# Fitting a helix to an LpdD-like domain

How does a small protein grip a surface that mixes oily side chains with exposed backbone? Nonpolar groups gain from being covered, but backbone amides and carbonyls need hydrogen-bond partners once water leaves. That is the problem posed by this site on the LpdD-like chaperone-like domain-containing protein of Mailhella.

The target: MNSFGPFIAGSGNFRVEAFCRMAGEDLIISISGGESPHVGAVALAVPRETGRADNIGLLCAPGHRDDLPAHALAKKICAVLGRTVCLTVGLHVDNAGADDIALLVKNAEEAVATLTRAMQRVSAGISRA

The starting binder, a 63-residue minibinder: NKKRRRRGIMFELRMQLMSISNQLEFNKGTGEAKKLIKELKEVMEELKKRFSKKELIEAFAAL

The predicted pose of the binder on its target:
């Protein structure tokens, strides 16, 4: 069982969590935050070349706007780690304004950044051994 | 492969330490911090149970 997390950012109703499960060398990552957990979007990104990634698929649930952060985050994780990423995103706060959405996205980016940095550091130690 | 499985267990436990450390940063001075410190100790005990002191020093020297 190769799973770990959460990696978190934010607090209260703006807290975001990122969990990761390994599928071989590939990553299955779930990002959820705000007042109610859900899945609003799913993105698949594959490595193209060092530091670059392509999204091959993006699905968004009707009535949700999680597709934009799912697309951006999946590409970034894939580009940084050089691994295929299946990413789910669900970010929700009741009666959210634009600033609320921006804060949730910022916290999601921070949680993901912490997760990816941790993977880079731990993986670097393994590869040197 | 026993060697591959052993590396996977080390990776998972080290990632969990990084997760708990991250959570502590956001929960300083709270009741959750006490729970997180207990979890940290449990992960450290599992690492000590499974791996030699030499293995642990080598793994954590890269951090």
């Amino acid at each position: 069982m190769n799973s770990f997390g959460p990696f978190i950012a934010g607090s209260g109703n703006f807290r975001v969590e990122a969990f990761c499960r390994m599928a071989g060398e590939d990553l299955i990552i779930s990002i959820s935050g705000g007042e109610s957990p859900h899945v609003g979007a799913v993105a698949l990104a594959v490595p193209r070349e060092t530091g670059r990634a392509d999204n091959i698929g993006l699905l968004c649930a009707p009535g949700h706007r999680d597709d934009l952060p799912a697309h951006a985050l999946a590409k970034k994780i894939c580009a940084v780690l050089g691994r295929t990423v299946c990413l789910t995103v669900g970010l929700h706060v009741d009666n959210a304004g634009a600033d609320d959405i921006a804060l949730l996205v910022k916290n999601a980016e921070e949680a993901v950044a912490t997760l990816t940095r941790a993977m880079q550091r731990v993986s670097a130690g393994i590869s040197r051994a | 492969n026993k060697k591959r499985r052993r590396r996977g267990i080390m990776f998972e436990l080290r990632m969990q330490l990084m997760s708990i450390s991250n959570q502590l940063e956001f929960n300083k001075g709270t009741g959750e911090a006490k729970k997180l410190i207990k979890e940290l100790k449990e992960v450290m005990e599992e690492l000590k149970k499974r791996f030699s002191k030499k293995e642990l020093i080598e793994a954590f020297a890269a951090l």

Every structure and outcome here is computed, with effects drawn from comparing predicted interfaces, and none is measured.

The binder's first helix does most of the touching. Its Phe11, Arg14, Met15 and Met18 meet a target helix around Ala118 and Val122. Its Gln16, Ser19, Asn22, Gln23 and Phe26 follow the target's N-terminal stretch from Gly5 to Ala9. Each variant mutates the reference, the best binder so far, beginning with this one.

## The face of the first helix

We need a binder at least as good as the reference. Does the variant with Met18Phe, Ser19Phe and Asn22Ile clear that bar? No, it is predicted to fall far short, and no reliable placement emerges. Ser19 and Asn22 hydrogen-bond to the target backbone at Pro6 and Ile8, which their oily replacements' side chains cannot do. Added bulk over the target's Phe7 may also hurt.

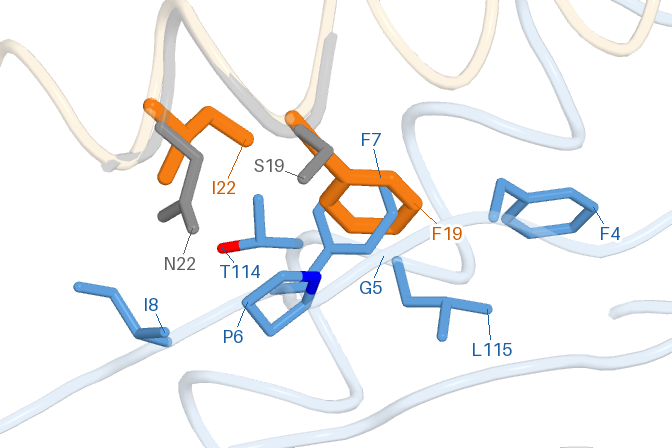
Ser19Phe and Asn22Ile overlaid on the earlier pose near target Pro6, Phe7 and Ile8, with old side chains gray, new ones orange and target residues blue. Each close-up shows one of several predicted models, with close polar atoms joined by dashes; the text follows the consensus of the predictions, so the two can differ.

Do Glu12Leu, Phe26Met and Glu58Thr leave binding better or worse? Better, in the prediction, so this becomes the reference. Glu12 only grazed the target's N-terminus, whereas leucine rests against its Met1 and Asn2. Met26 keeps target Ile8 but releases Ala9, and Thr58, in the third helix, gains target Ile126. Trading charges for nonpolar contact plausibly helps, though the credit is shared.

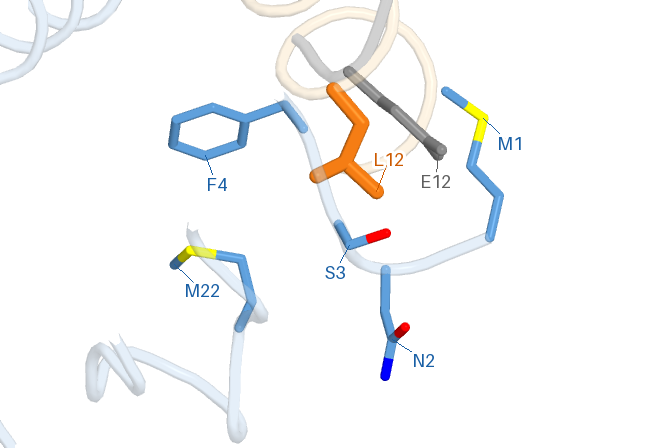
Glu12Leu beside target Met1, Asn2 and Ser3.

What affinity change should we expect from Met15Phe, Met18Arg and Ala62Ile? A large decrease, with the binder's position left uncertain. Met15 lies among target Phe4, Phe7, Ala118, Met119 and Val122, where a rigid ring may fit less easily than a flexible chain. Arg18 brings charge to the same oily patch, and Ile62 adds bulk near target Gly125.

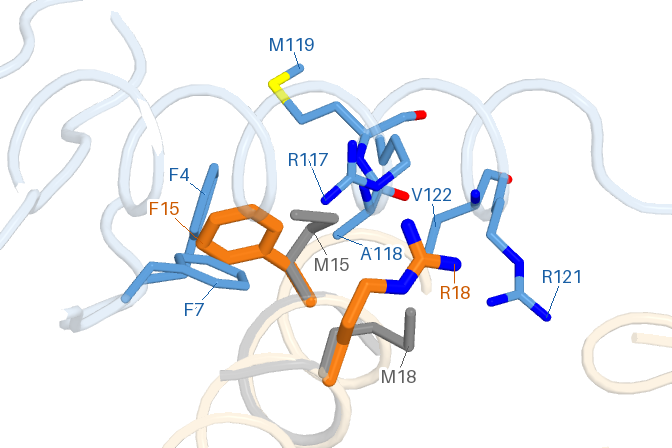
Met15Phe and Met18Arg overlaid on the earlier pose near target Phe7, Ala118 and Val122.

True or false: Met18Val, Gln23Tyr and Ala59Met together change binding very little. False; predicted binding deteriorates sharply, and no dependable pose remains. Tyrosine removes the amide that bonded to the backbone of target Pro6, valine suits helices poorly, and Met59 enlarges a residue that just brushed target Ile126. Any could contribute.

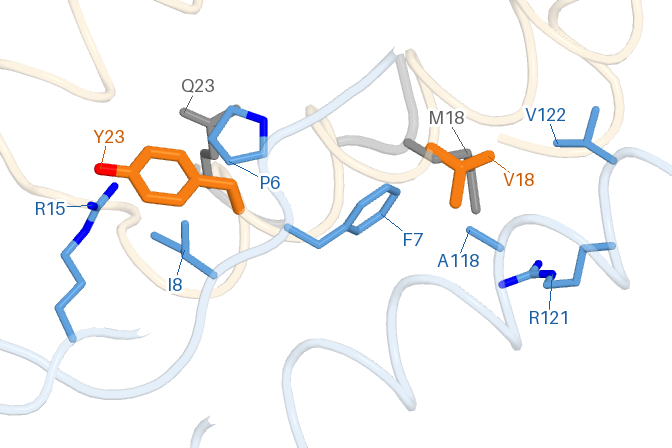
Gln23Tyr and Met18Val overlaid on the earlier pose near target Pro6, Phe7 and Ala118.

How would Gly8Phe with Met18Ala change the interaction? They are predicted to strengthen it, and both carry forward. Phe8 reaches target Met22, where glycine had no lasting contact. Ala18 gives up target Ala118 but keeps Phe7, while the binder's Arg7 and Phe11 pick up target Ile126. Perhaps the smaller residue lets the helix settle; both mutations also favor helix formation.

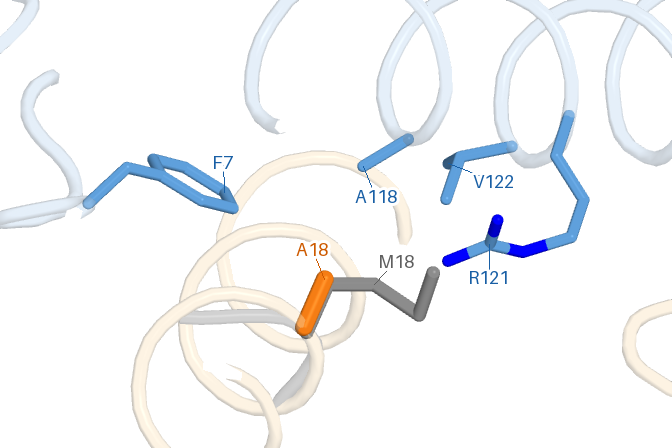
Met18Ala beside target Phe7 and Ala118.

Can Leu12Tyr, Met15Phe and Gln23Leu at least match the reference? No, the variant is expected to bind far worse, and its placement is doubtful. Rings replace aliphatic chains at the target's N-terminus and in the oily patch, while Leu23 cannot supply glutamine's bond to target Pro6.

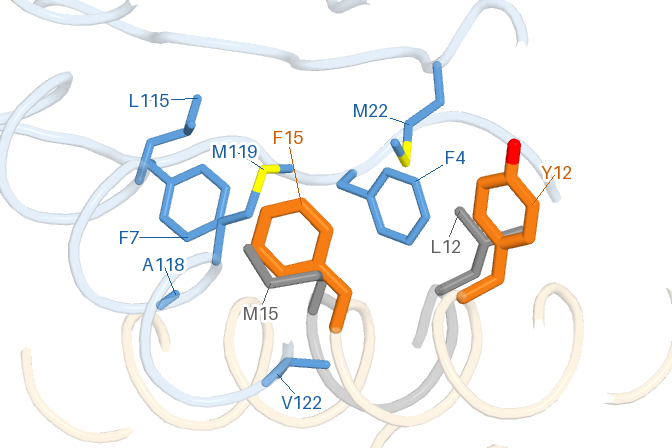
Met15Phe and Leu12Tyr with target Phe4, Phe7, Met22 and Met119.

Is binding better or worse with Met15Phe, Ser19Thr and Met26Ser? Much worse, by prediction. Phe15 keeps methionine's partners and adds target Leu115, and Thr19 adds target Phe4. But Ser26 lets go of target Ile8, and the binder's Phe11 loses target Phe4 and Met22. Extra bulk may displace neighbors, so a residue can touch more without improving the fit.

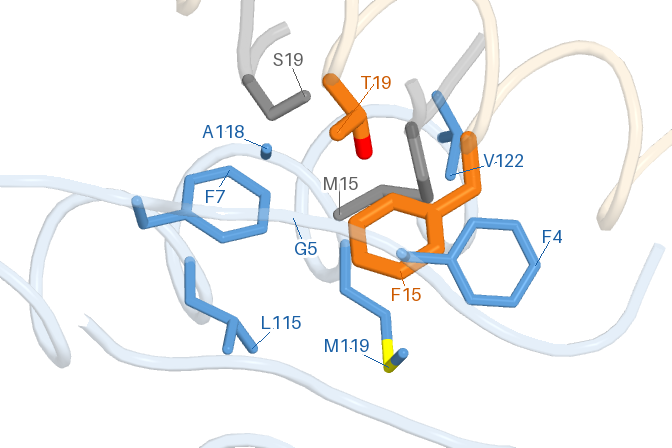
Met15Phe and Ser19Thr with target Phe4, Phe7 and Leu115.

## The binder's tail and the flanks of the helix

What is the expected affinity change for Thr58Met, Ala62Gln and Leu63Trp? None to speak of, so the reference stays. Trp63 meets target Arg121 and Val122, where leucine had no persistent contact in the reference. Meanwhile Gln62 loosens alanine's contact with target Gly125, and Met58 loses a faint one with target Ala129. These changes may cancel, or may each matter little.

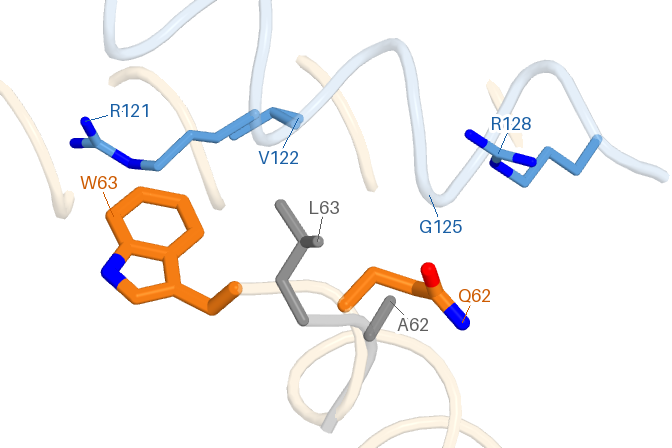
Leu63Trp and Ala62Gln near target Arg121, Val122 and Gly125, with the old binder overlaid on the new pose.

True or false: Phe8Leu, Asn22Thr and Met26Tyr leave binding nearly unchanged. False; modelled binding falls steeply. Thr22 retains target Thr114 but loses Phe7 and the backbone bond to Ile8, probably because it is too short. Leu8 leaves target Met22. Tyr26 spreads over target Ile8, Ala9 and Gly10, which evidently does not compensate.

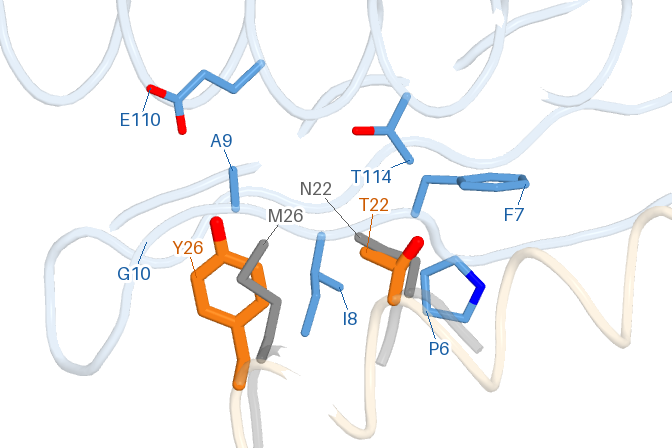
Met26Tyr and Asn22Thr along target Phe7, Ile8, Ala9 and Thr114.

What would Leu12Phe and Ala18Leu do to the interaction? They would weaken it, the prediction says. Both touch more: Phe12 adds target Ser3, Phe4 and Met22, and Leu18 reaches target Ala118. Yet the binder's Phe8 loses target Met22, and its Arg7 and Phe11 lose target Ile126. Those very contacts arrived with Gly8Phe and Met18Ala, suggesting that bulk here shifts the helix.

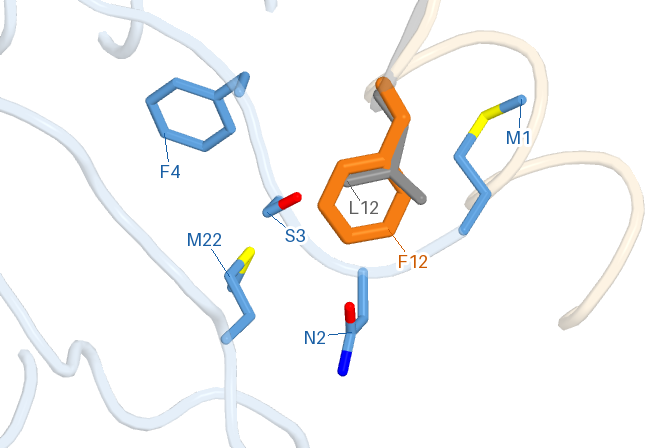
Leu12Phe among target Met1, Ser3, Phe4 and Met22.

Does the variant with Met15Arg, Asn22Asp and Gln23Arg meet the reference's standard? No, it is predicted to miss widely, with no trustworthy arrangement of the pair. Arg15 would bury charge in the oily patch, Asp22 lacks asparagine's hydrogen-bond donor, and Arg23 replaces the compact amide beside target Pro6.

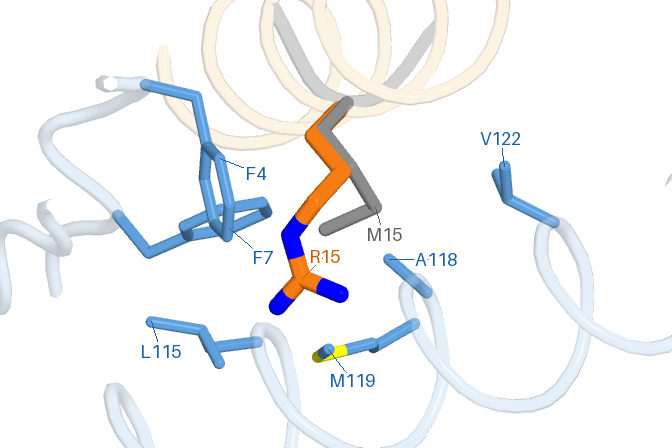
Met15Arg overlaid on the earlier pose among target Phe4, Phe7, Met119 and Val122.

Do Arg7Trp, Asn22Trp and Leu63Trp help or harm binding? In the model they harm it greatly. Trp7 still touches target Ile126, Trp63 gains target Val122, and Trp22 preserves asparagine's partners, including the bond to target Ile8. The binder's Gln16 switches its backbone bond from target Gly5 to Ser3. These contacts do not explain so large a loss.

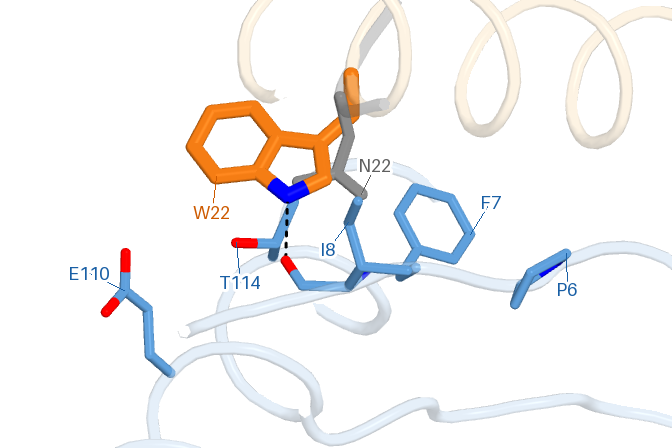
Asn22Trp beside target Phe7, Ile8 and Thr114.

## Along the target's N-terminal stretch and helix

How should affinity respond to Phe8Thr, Ser19Ala and Met26His? No real change is expected, and the reference is kept. Thr8 loses target Met22, Ala19 sits against target Gly5 and Phe7 as serine did, and His26 touches target Ala9 as well as Ile8. Neither the ring at 8 nor the hydroxyl at 19 seems indispensable.

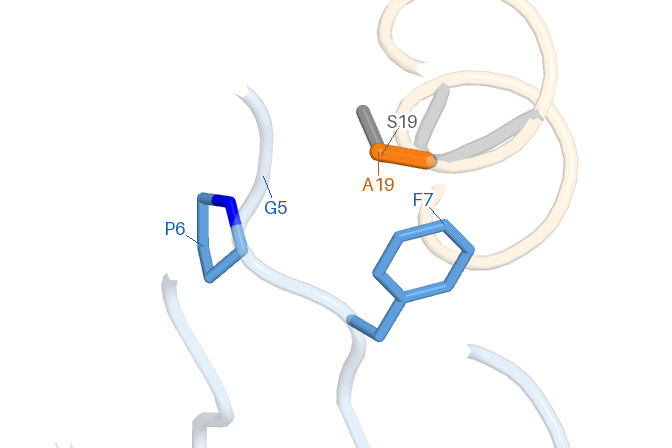
Ser19Ala beside target Gly5, Pro6 and Phe7.

True or false: Arg4Lys, Arg14Met and Lys28Pro make little difference to binding. False; predicted binding improves, giving us a new reference. Met14 gives up arginine's backbone bond to target Val122 but lies against both Val122 and Ile126, an oily surface that should suit it. The binder's Met10 also reaches target Ile126, and its Ser19 bonds to the target backbone at Gly5 and Pro6. Positions 4 and 28 make no steady target contact before or after, though the loop proline could act indirectly.

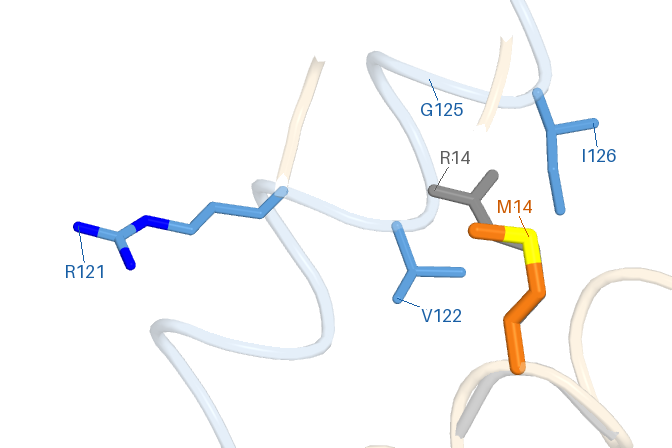
Arg14Met beside target Val122 and Ile126.

How would the interaction fare with Ser19Thr, Arg50Tyr and Leu63Phe? It is predicted to weaken. Thr19 keeps the bond to target Gly5 but loses both the bond to Pro6 and contact with Phe7. The binder's Gln16 loses its own bond to target Gly5. Tyr50 stays off the target, and Phe63 keeps leucine's partners in this reference, target Arg121 and Val122. Threonine's extra methyl is therefore the likeliest culprit.

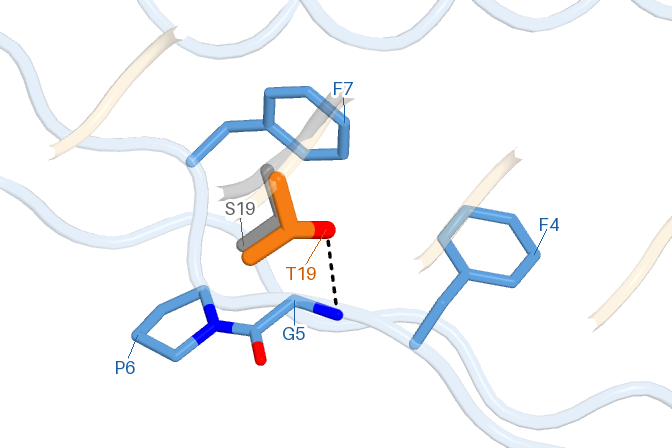
Ser19Thr beside target Gly5, Pro6 and Phe7.

Will Met14Val, Ser19His and Gln23Phe keep up with the reference? No, they are predicted to trail far behind, without a credible docking. Valine has less reach toward target Ile126, and rings replace both residues that bond to target Pro6, probably crowding the backbone.

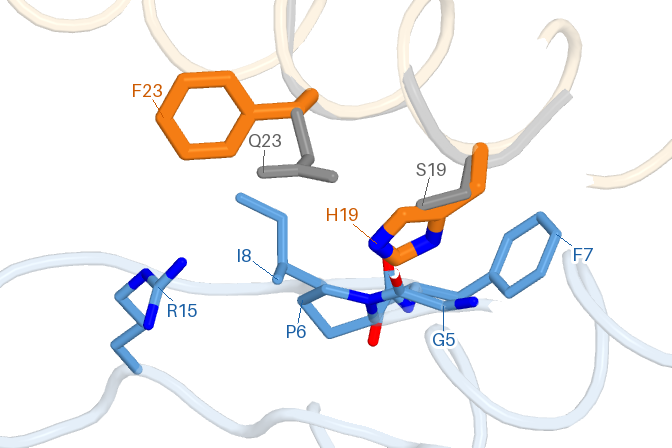
Ser19His and Gln23Phe overlaid on the earlier pose near target Gly5, Pro6 and Ile8.

Is the binder better or worse off with Met14Tyr, Met15Leu and Ala18Arg? Far worse in predicted binding, and its position is unresolved. A ring and a branched chain replace flexible methionines against target Val122, while a long, charged residue replaces alanine over target Phe7. Their effects cannot be separated.

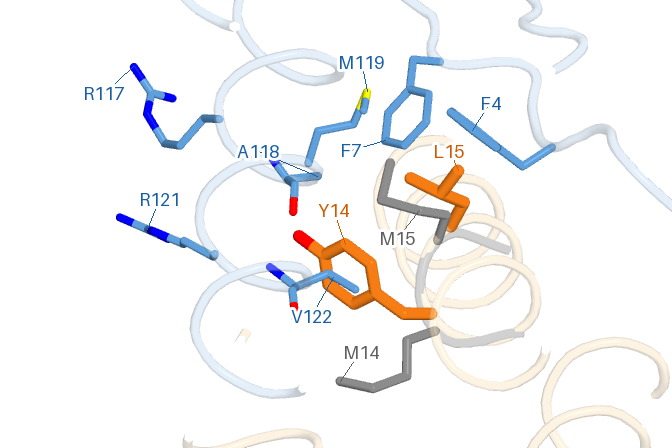
Met14Tyr and Met15Leu overlaid on the earlier pose near target Ala118, Met119 and Val122.

## What this target asks of a binder

The best design carries Arg4Lys, Gly8Phe, Glu12Leu, Arg14Met, Met18Ala, Phe26Met, Lys28Pro and Glu58Thr. It is predicted to bind far better than the start, with a confidently modelled interface.

Its sequence: NKKKRRRFIMFLLMMQLASISNQLEMNPGTGEAKKLIKELKEVMEELKKRFSKKELITAFAAL

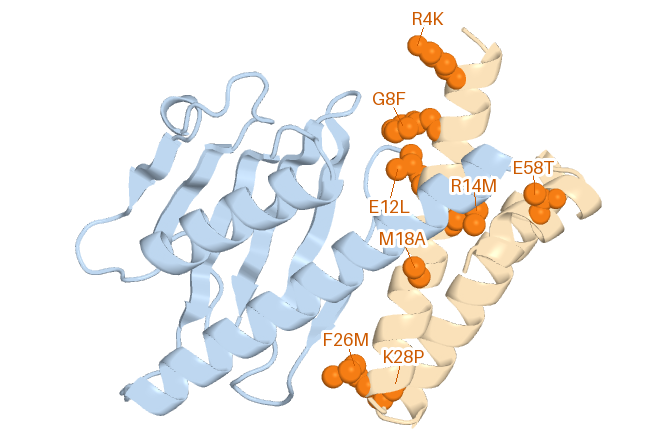
The final complex, with the target pale blue, the binder pale orange and side chains that differ from the start as orange spheres.

The predictions favor a helix that is oily at one end and polar toward the other, although every variant combined mutations, so advice on single positions is inference. Binder Phe11, Met14 and Met15 together cover target Phe4, Phe7, Met119, Val122 and Ile126. Leu12 suits the target's N-terminus, and a small residue at 18 appears best over its Phe7. Every variant that replaced Met15 fared badly.

Along the target backbone from Gly5 to Ile8, the predictions favor the neutral polar side chains of binder Gln16, Ser19, Asn22 and Gln23. Position 19 should stay as small as serine or alanine, and no variant replacing Asn22 or Gln23 held up. Position 26 seems to need enough length to reach target Ile8, while position 8 and the tail look more forgiving.

What the predictions disfavor is charge at binder positions 15 and 18, bulk at 18 and 19, and large rings that gain contacts at their neighbors' expense.